Reshaping a minibinder against Cas2

The starting design is a 91-residue minibinder that lays its second helix and second strand against a helix of the bacterial CRISPR-associated endoribonuclease Cas2.

Target sequence: MYYVVTYDICTDTKPGQKRLRRIAQICVNHGQRVQKSVFECKLDDTQYIQLVAQLRDTIRPDEDSVRIYRVQDFSRKTLVSLGREVGIDFDAPWIV

Starting design: QYEEEYEITIDELAKAKFVNPEEAELFRQNLIDMGEDYLEGKPASSRTSQFKIGGKYQVSIRVLGYDKEKGIITILFISPKKGLSIKNLLV

Predicted complex (target, then binder):
């Protein structure tokens, strides 16, 4: 299963800045950063459950937002990428 | 007797474990945060985190101590591949 994780963490305080760093590390553990607050992940059901639990345990629901979109894939049929190339191909090399 | 209060700097460890410099810096910052959590008396769960090393191997790291005056963080490194080790890191 393929997922896009995006977050908006309130960083007006030092605790909020720590949450941002922790959220980013959780996302790095599960996938690849493609924008400052956007990650692409290929996860099985167990890994997805773990990701959601770790994010839930870290955010402040009244200040932070995390959205996870389940997508079919990251191929050229479902993804247009412009500008500086980011991320990696989870299934195969991008270019031979 | 007075040598080897630390084994490696936190920066050197991060660079050894992560090829991507952005991920290495994030790792370094998260370890320092866990050290601060130790100093604030926070529970073990906030000073224990999982890290994906080399984009491949999940390890757990727990902060066991932080001497802020000397800038030395003591960690327990839990690796399925290498087992358990304790390391003293210079911040």
């Amino acid at each position: 299963m393929y997922y896009v994780v995006t977050y908006d963490i309130c960083t007006d305080t030092k605790p909020g800045q720590k949450r941002l760093r922790r959220i980013a590390q959780i996302c790095v553990n599960h996938g690849q950063r493609v924008q400052k607050s956007v990650f692409e992940c290929k996860l099985d059901d167990t890994q997805y459950i773990q990701l959601v639990a770790q994010l839930r345990d870290t955010i402040r629901p009244d200040e932070d937002s995390v959205r996870i979109y389940r997508v079919q894939d990251f191929s050229r049929k479902t993804l247009v990428s412009l500008g500086r190339e980011v991320g990696i191909d989870f299934d195969a090399p991008w270019i031979v | 007797q007075y040598e080897e209060e630390y084994e490696i700097t936190i920066d050197e460890l991060a660079k050894a474990k992560f090829v991507n410099p952005e991920e290495a810096e994030l790792f370094r910052q998260n370890l320092i945060d866990m050290g601060e959590d130790y100093l604030e008396g926070k529970p073990a769960s906030s000073r224990t985190s999982q890290f994906k090393i080399g984009g491949k191997y999940q390890v757990s790291i727990r902060v066991l101590g932080y001497d802020k005056e000397k800038g030395i963080i003591t960690i327990l490194f839990i690796s399925p591949k290498k087992g358990l080790s304790i390391k003293n890191l210079l911040v």

Every complex described here is a model, and every outcome is a prediction drawn from it, not a measurement. Target residues are always marked as such; all others belong to the binder.

On the binder's helix, E23 rests against target V28, L26 covers target R21, A24 and Q25, and N30 hydrogen-bonds to the backbone of target R21. D33 and D37 form salt bridges with target R21 and K18, respectively. On the strand, S49 hydrogen-bonds to target R22, F51 leans on target Q25, and Q50 and K52 make backbone hydrogen bonds with target N29. Each trial alters the working design, the best so far, and is compared with it.

Trial 1 makes the swaps F27L/S49K, and predicted binding is greatly reduced. F27 only grazes target Q25, whereas S49 bonds to target R22. The variant has no reliable placement, so its contacts are unknown, but a lysine beside that arginine could be repelled.

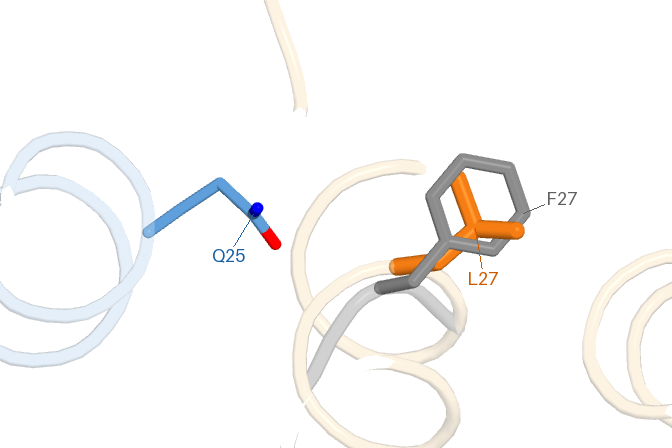
F27L, overlaid on the earlier pose near target Q25, with the old side chain gray, the new one orange and the target residue blue. Here and below, any dashes link polar atoms that lie close in one sampled model; the text follows the consensus of the predictions, so the two can differ.

With D33E/K52L in trial 2, predicted affinity falls steeply. No dependable complex emerges. Glutamate keeps the charge of D33, but its extra length may misalign the bridge to target R21, while branched leucine may fit target N29 less well than K52 does.

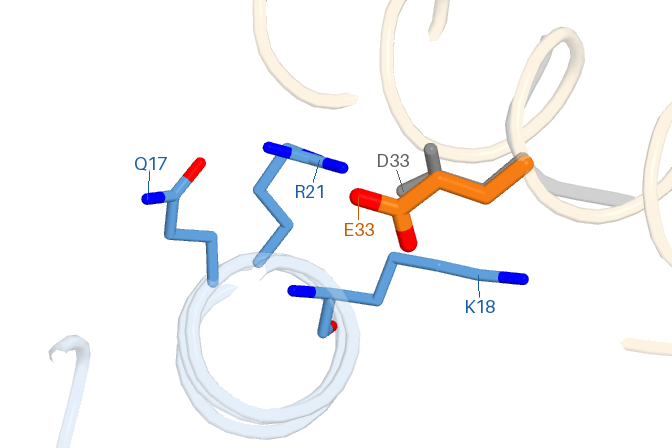
D33E, overlaid on the earlier pose, with target Q17, K18 and R21.

Trial 3, F27I/K52Q, is predicted to bind worse. I27 brushes target Q25 much as phenylalanine does. Q52, however, loses the backbone hydrogen bond and close fit with target N29, and only skims target V28 and N29. That loss is the likelier cause, though neither swap is tested alone.

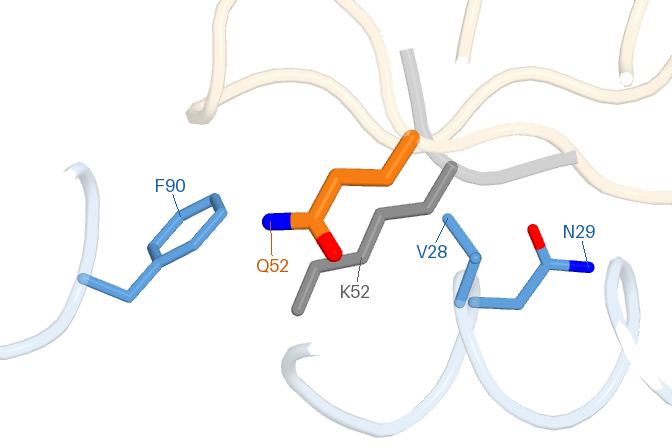
K52Q with target V28, N29 and F90.

In trial 4, S49P/F51W, the modelled interaction gets much weaker, and the binder's position becomes uncertain. Proline lacks the serine hydroxyl and can distort a strand, and tryptophan may be too bulky for the place F51 occupies against target Q25.

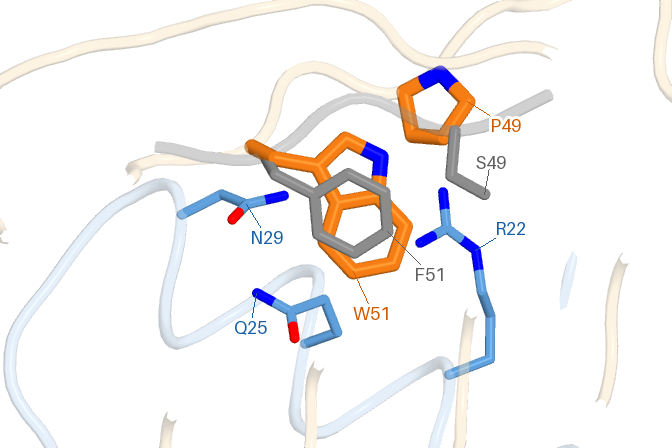
S49P and F51W with target R22, Q25 and N29.

Trial 5 introduces S49G/V91Q, and predicted binding is improved. G49 gives up the hydrogen bond to target R22 and scarcely reaches it, while position 91, at the chain's end, has no lasting target contact in either form. The contacts do not explain the gain, but they suggest that the serine's bond is dispensable. Both swaps enter the working design.

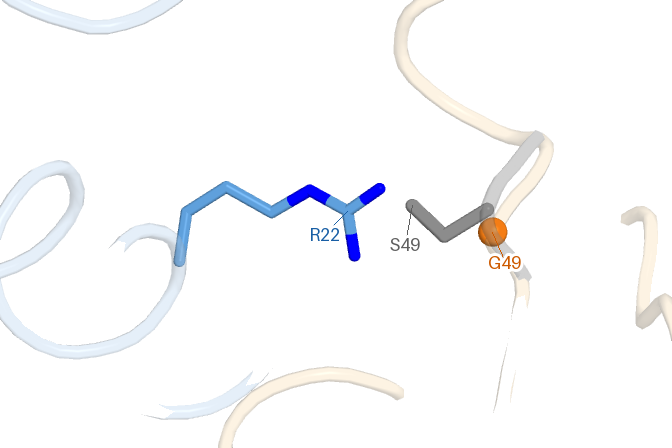
S49G beside target R22.

Trial 6, N30M/F51M, scores far below the working design. N30 bonds to the backbone of target R21, and both N30 and F51 lie against target Q25. The variant cannot be placed with confidence; two flexible methionines may support this patch less well than a short amide and a rigid ring.

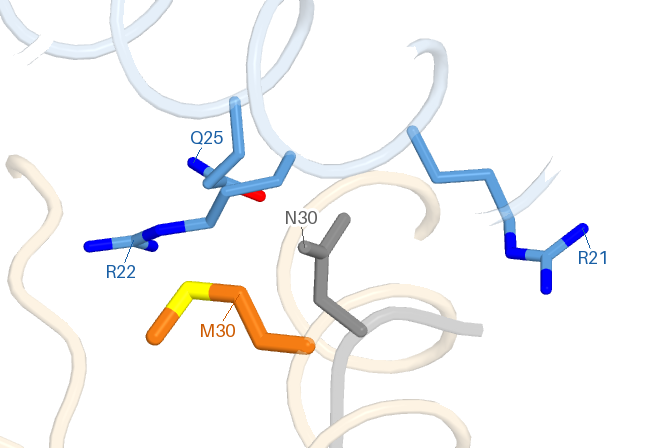
N30M, overlaid on the earlier pose, with target R21, R22 and Q25.

For D33E/Q58A in trial 7, predicted affinity falls sharply, with no trustworthy pose. Q58 makes only glancing contact with target N29, whereas D33 lies against target K18 and bridges to target R21. A second setback involving D33E, with a different partner, hints that the acid's length matters.

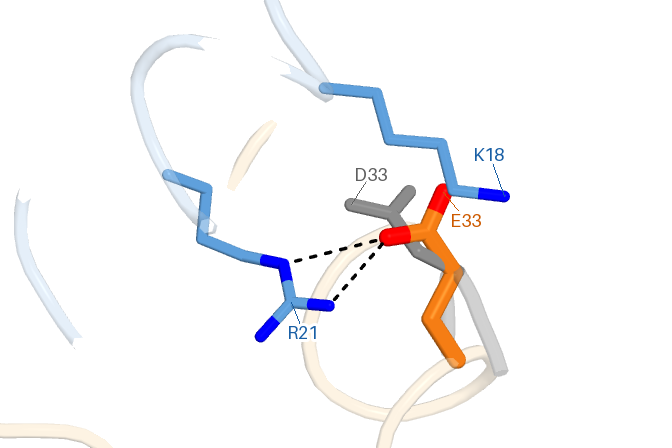
D33E with target K18 and R21.

Trial 8 tests L26M/D37E, which is predicted to bind much worse. In the working design, L26 spans target R21, A24, Q25 and V28, and D37 pairs with target K18. Both swaps preserve chemical character, yet the model finds no settled arrangement, suggesting that shape matters at one or both sites.

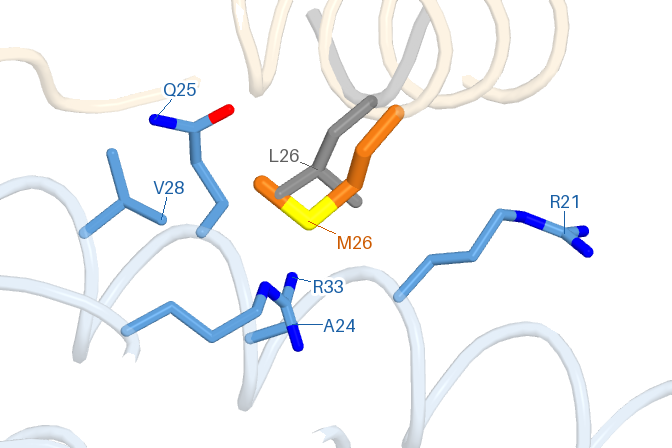
L26M with target R21, A24, Q25, V28 and R33.

E23L/L26E, in trial 9, makes the modelled interaction far weaker and leaves the pose unresolved. Leucine might seem a good replacement for E23 against hydrophobic target V28. Glutamate at 26, though, puts a charge where leucine covers target A24 and its neighbours, and shielding a charge from water is probably costly.

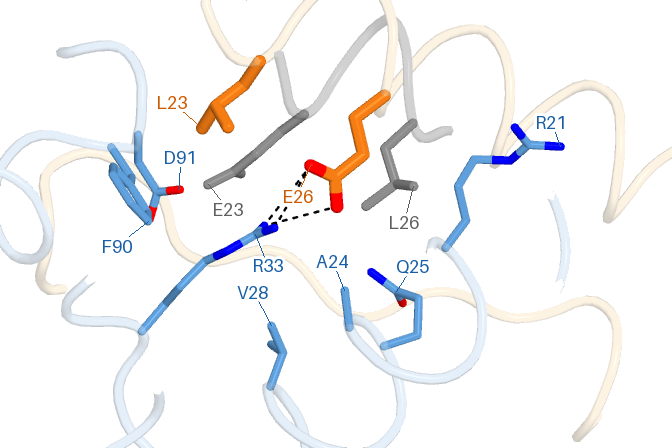
E23L and L26E with target R21, A24, Q25, V28 and R33 among the residues drawn.

After Q50L/G54D in trial 10, predicted binding is essentially unchanged. L50 keeps the backbone hydrogen bond to target N29, a kind of bond that need not depend on the side chain. D54 loses only a faint touch on target W94. Neither swap is kept.

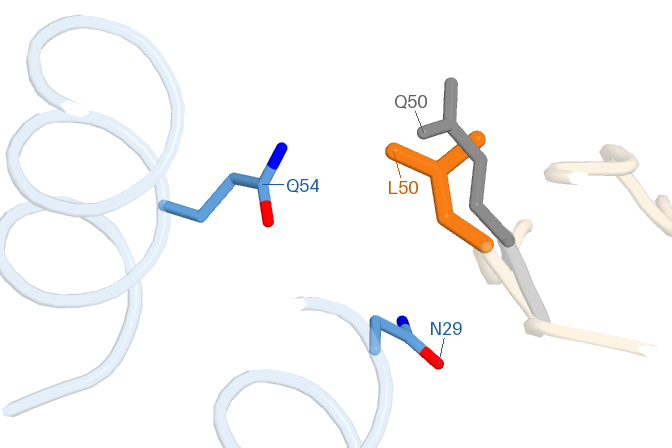
Q50L with target N29 and Q54.

Trial 11 combines L26E/D33A, and predicted binding is severely reduced. Alanine cannot make the salt bridge from D33 to target R21, and glutamate replaces the leucine lying against that same arginine. With no credible pose to inspect, either loss could be responsible.

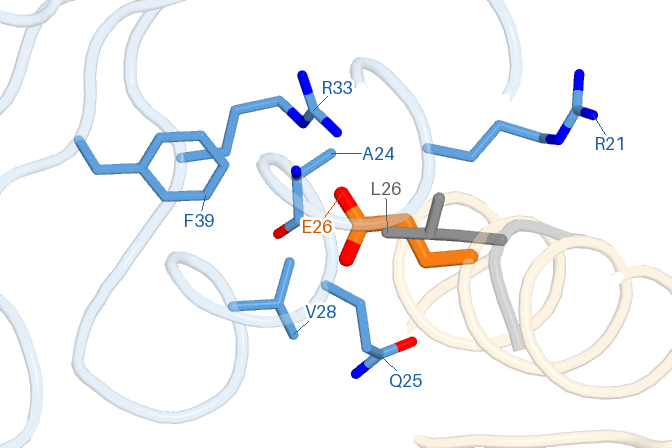
L26E, overlaid on the earlier pose, with target R21, A24, Q25, V28, R33 and F39.

With N30V/Q50I in trial 12, predicted affinity rises. V30 stays against target R21 but gives up the hydrogen bond to it and the contact with target Q25. I50 retains the backbone bond to target N29. Elsewhere, E36 gains a salt bridge with target K18, and S46 and T48 gain backbone hydrogen bonds with target R22. Compact valine, strand-favoring isoleucine or both may let the binder settle differently. The pair is carried forward.

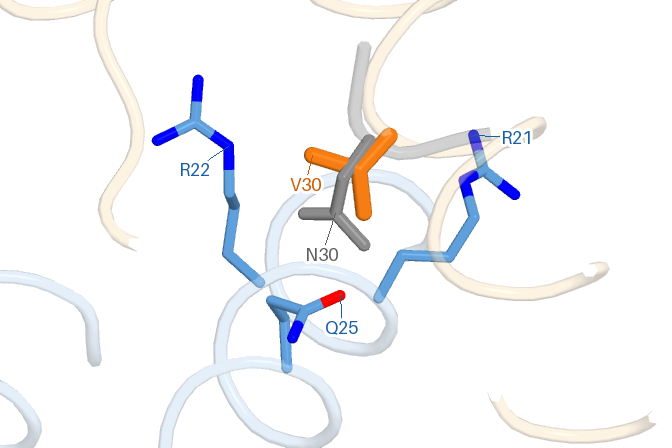
N30V with target R21, R22 and Q25.

Trial 13, D33Q/D37W, scores far below the new working design. It removes the negative charges that pair with target R21 and K18 and adds a bulky ring. The binder no longer docks convincingly, consistent with a need for acids opposite this basic patch.

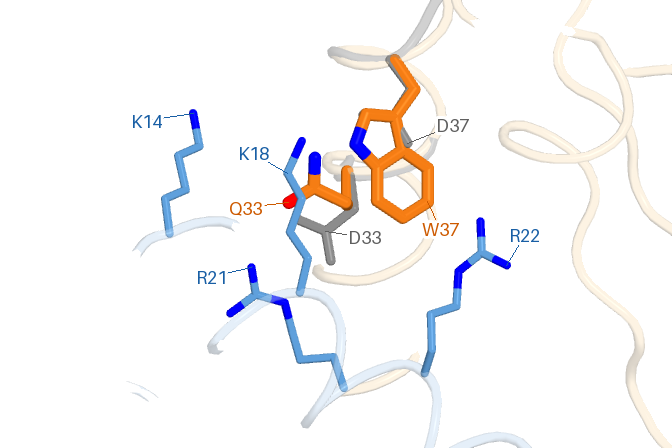
D33Q and D37W, overlaid on the earlier pose, with target K14, K18, R21 and R22.

In trial 14, E23Y/E36R, predicted affinity falls a long way, and no clear pose remains. E36 bridges to target K14 and K18 in the working design, so arginine would probably turn attraction into repulsion. Tyrosine may also crowd target V28, where E23 rests.

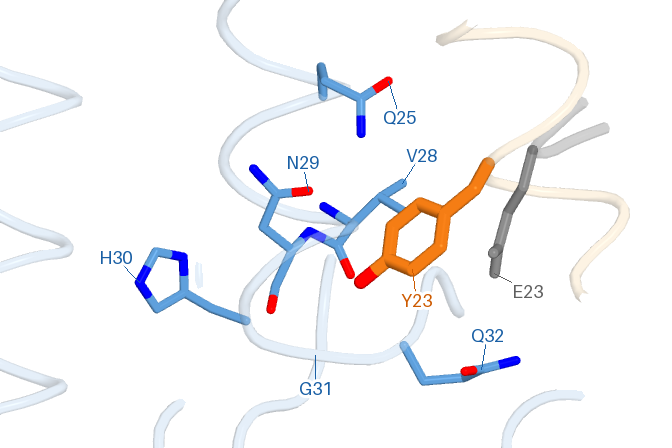
E23Y, overlaid on the earlier pose, with target Q25 and V28 through Q32.

Trial 15 makes the swaps Y2F/Y6Q, and the modelled interaction gets stronger. Both positions lie on the first strand and have no persistent contact with Cas2 before or after, so the contacts offer no explanation. An effect on the binder's own fold is possible. Both swaps join the working design.

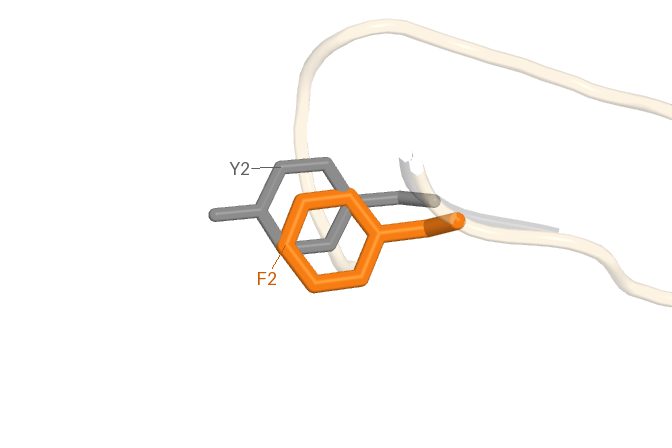
Y2F, with no target residue near enough to draw.

Trial 16, L26T/F27I, is predicted to bind far worse, and its placement is unreliable. Smaller, polar threonine may fail to cover target R21, A24 and Q25 as L26 does. F27 only brushes target Q25, but F27I also appears in the weaker variant of trial 3 and may contribute.

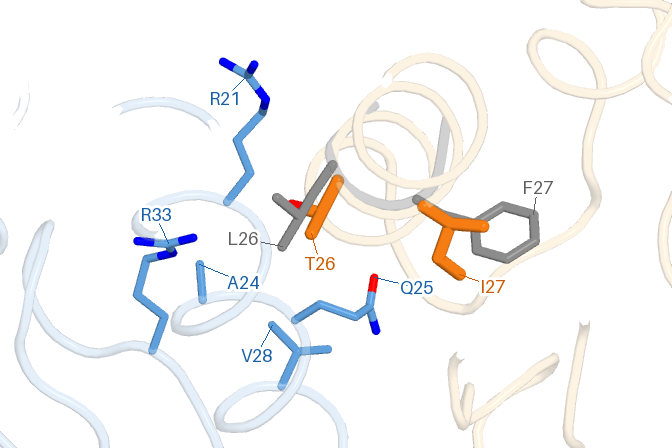
L26T and F27I, overlaid on the earlier pose, with target R21, A24, Q25, V28 and R33.

The best design overall comes from trial 15 and carries Y2F/Y6Q/N30V/S49G/Q50I/V91Q. It is predicted to bind far better than the start, with a confidently modelled interface.

Final design: QFEEEQEITIDELAKAKFVNPEEAELFRQVLIDMGEDYLEGKPASSRTGIFKIGGKYQVSIRVLGYDKEKGIITILFISPKKGLSIKNLLQ

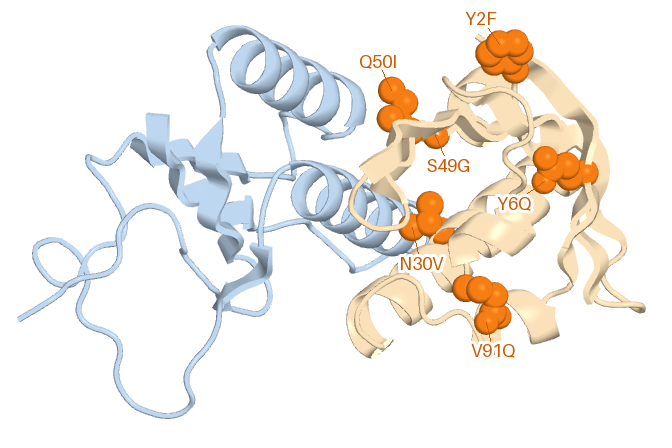
The final complex, with Cas2 pale blue, the binder pale orange and side chains that differ from the start as orange spheres.

Against this target, the predictions favor a helix that presents acids to a basic patch: D33 to target R21, E36 to target K14 and K18, and D37 to target K18. They also favor leucine at 26 across target R21, A24 and Q25, flanked by E23 on target V28 and a compact V30 on target R21. Alongside, S46 and T48 hold target R22, and I50 and K52 hold target N29, through backbone hydrogen bonds, while the ring of F51 covers target Q25. Position 49 accepts glycine, and position 50 accepts leucine or isoleucine.

The predictions disfavor removing or reversing the charges at 33, 36 and 37, lengthening the aspartates, or replacing L26, F27, F51 or K52, sometimes even with similar residues. Because the swaps all come in pairs, these preferences are inferences, best supported at L26 and D33, where every replacement tried accompanies a large fall in predicted binding.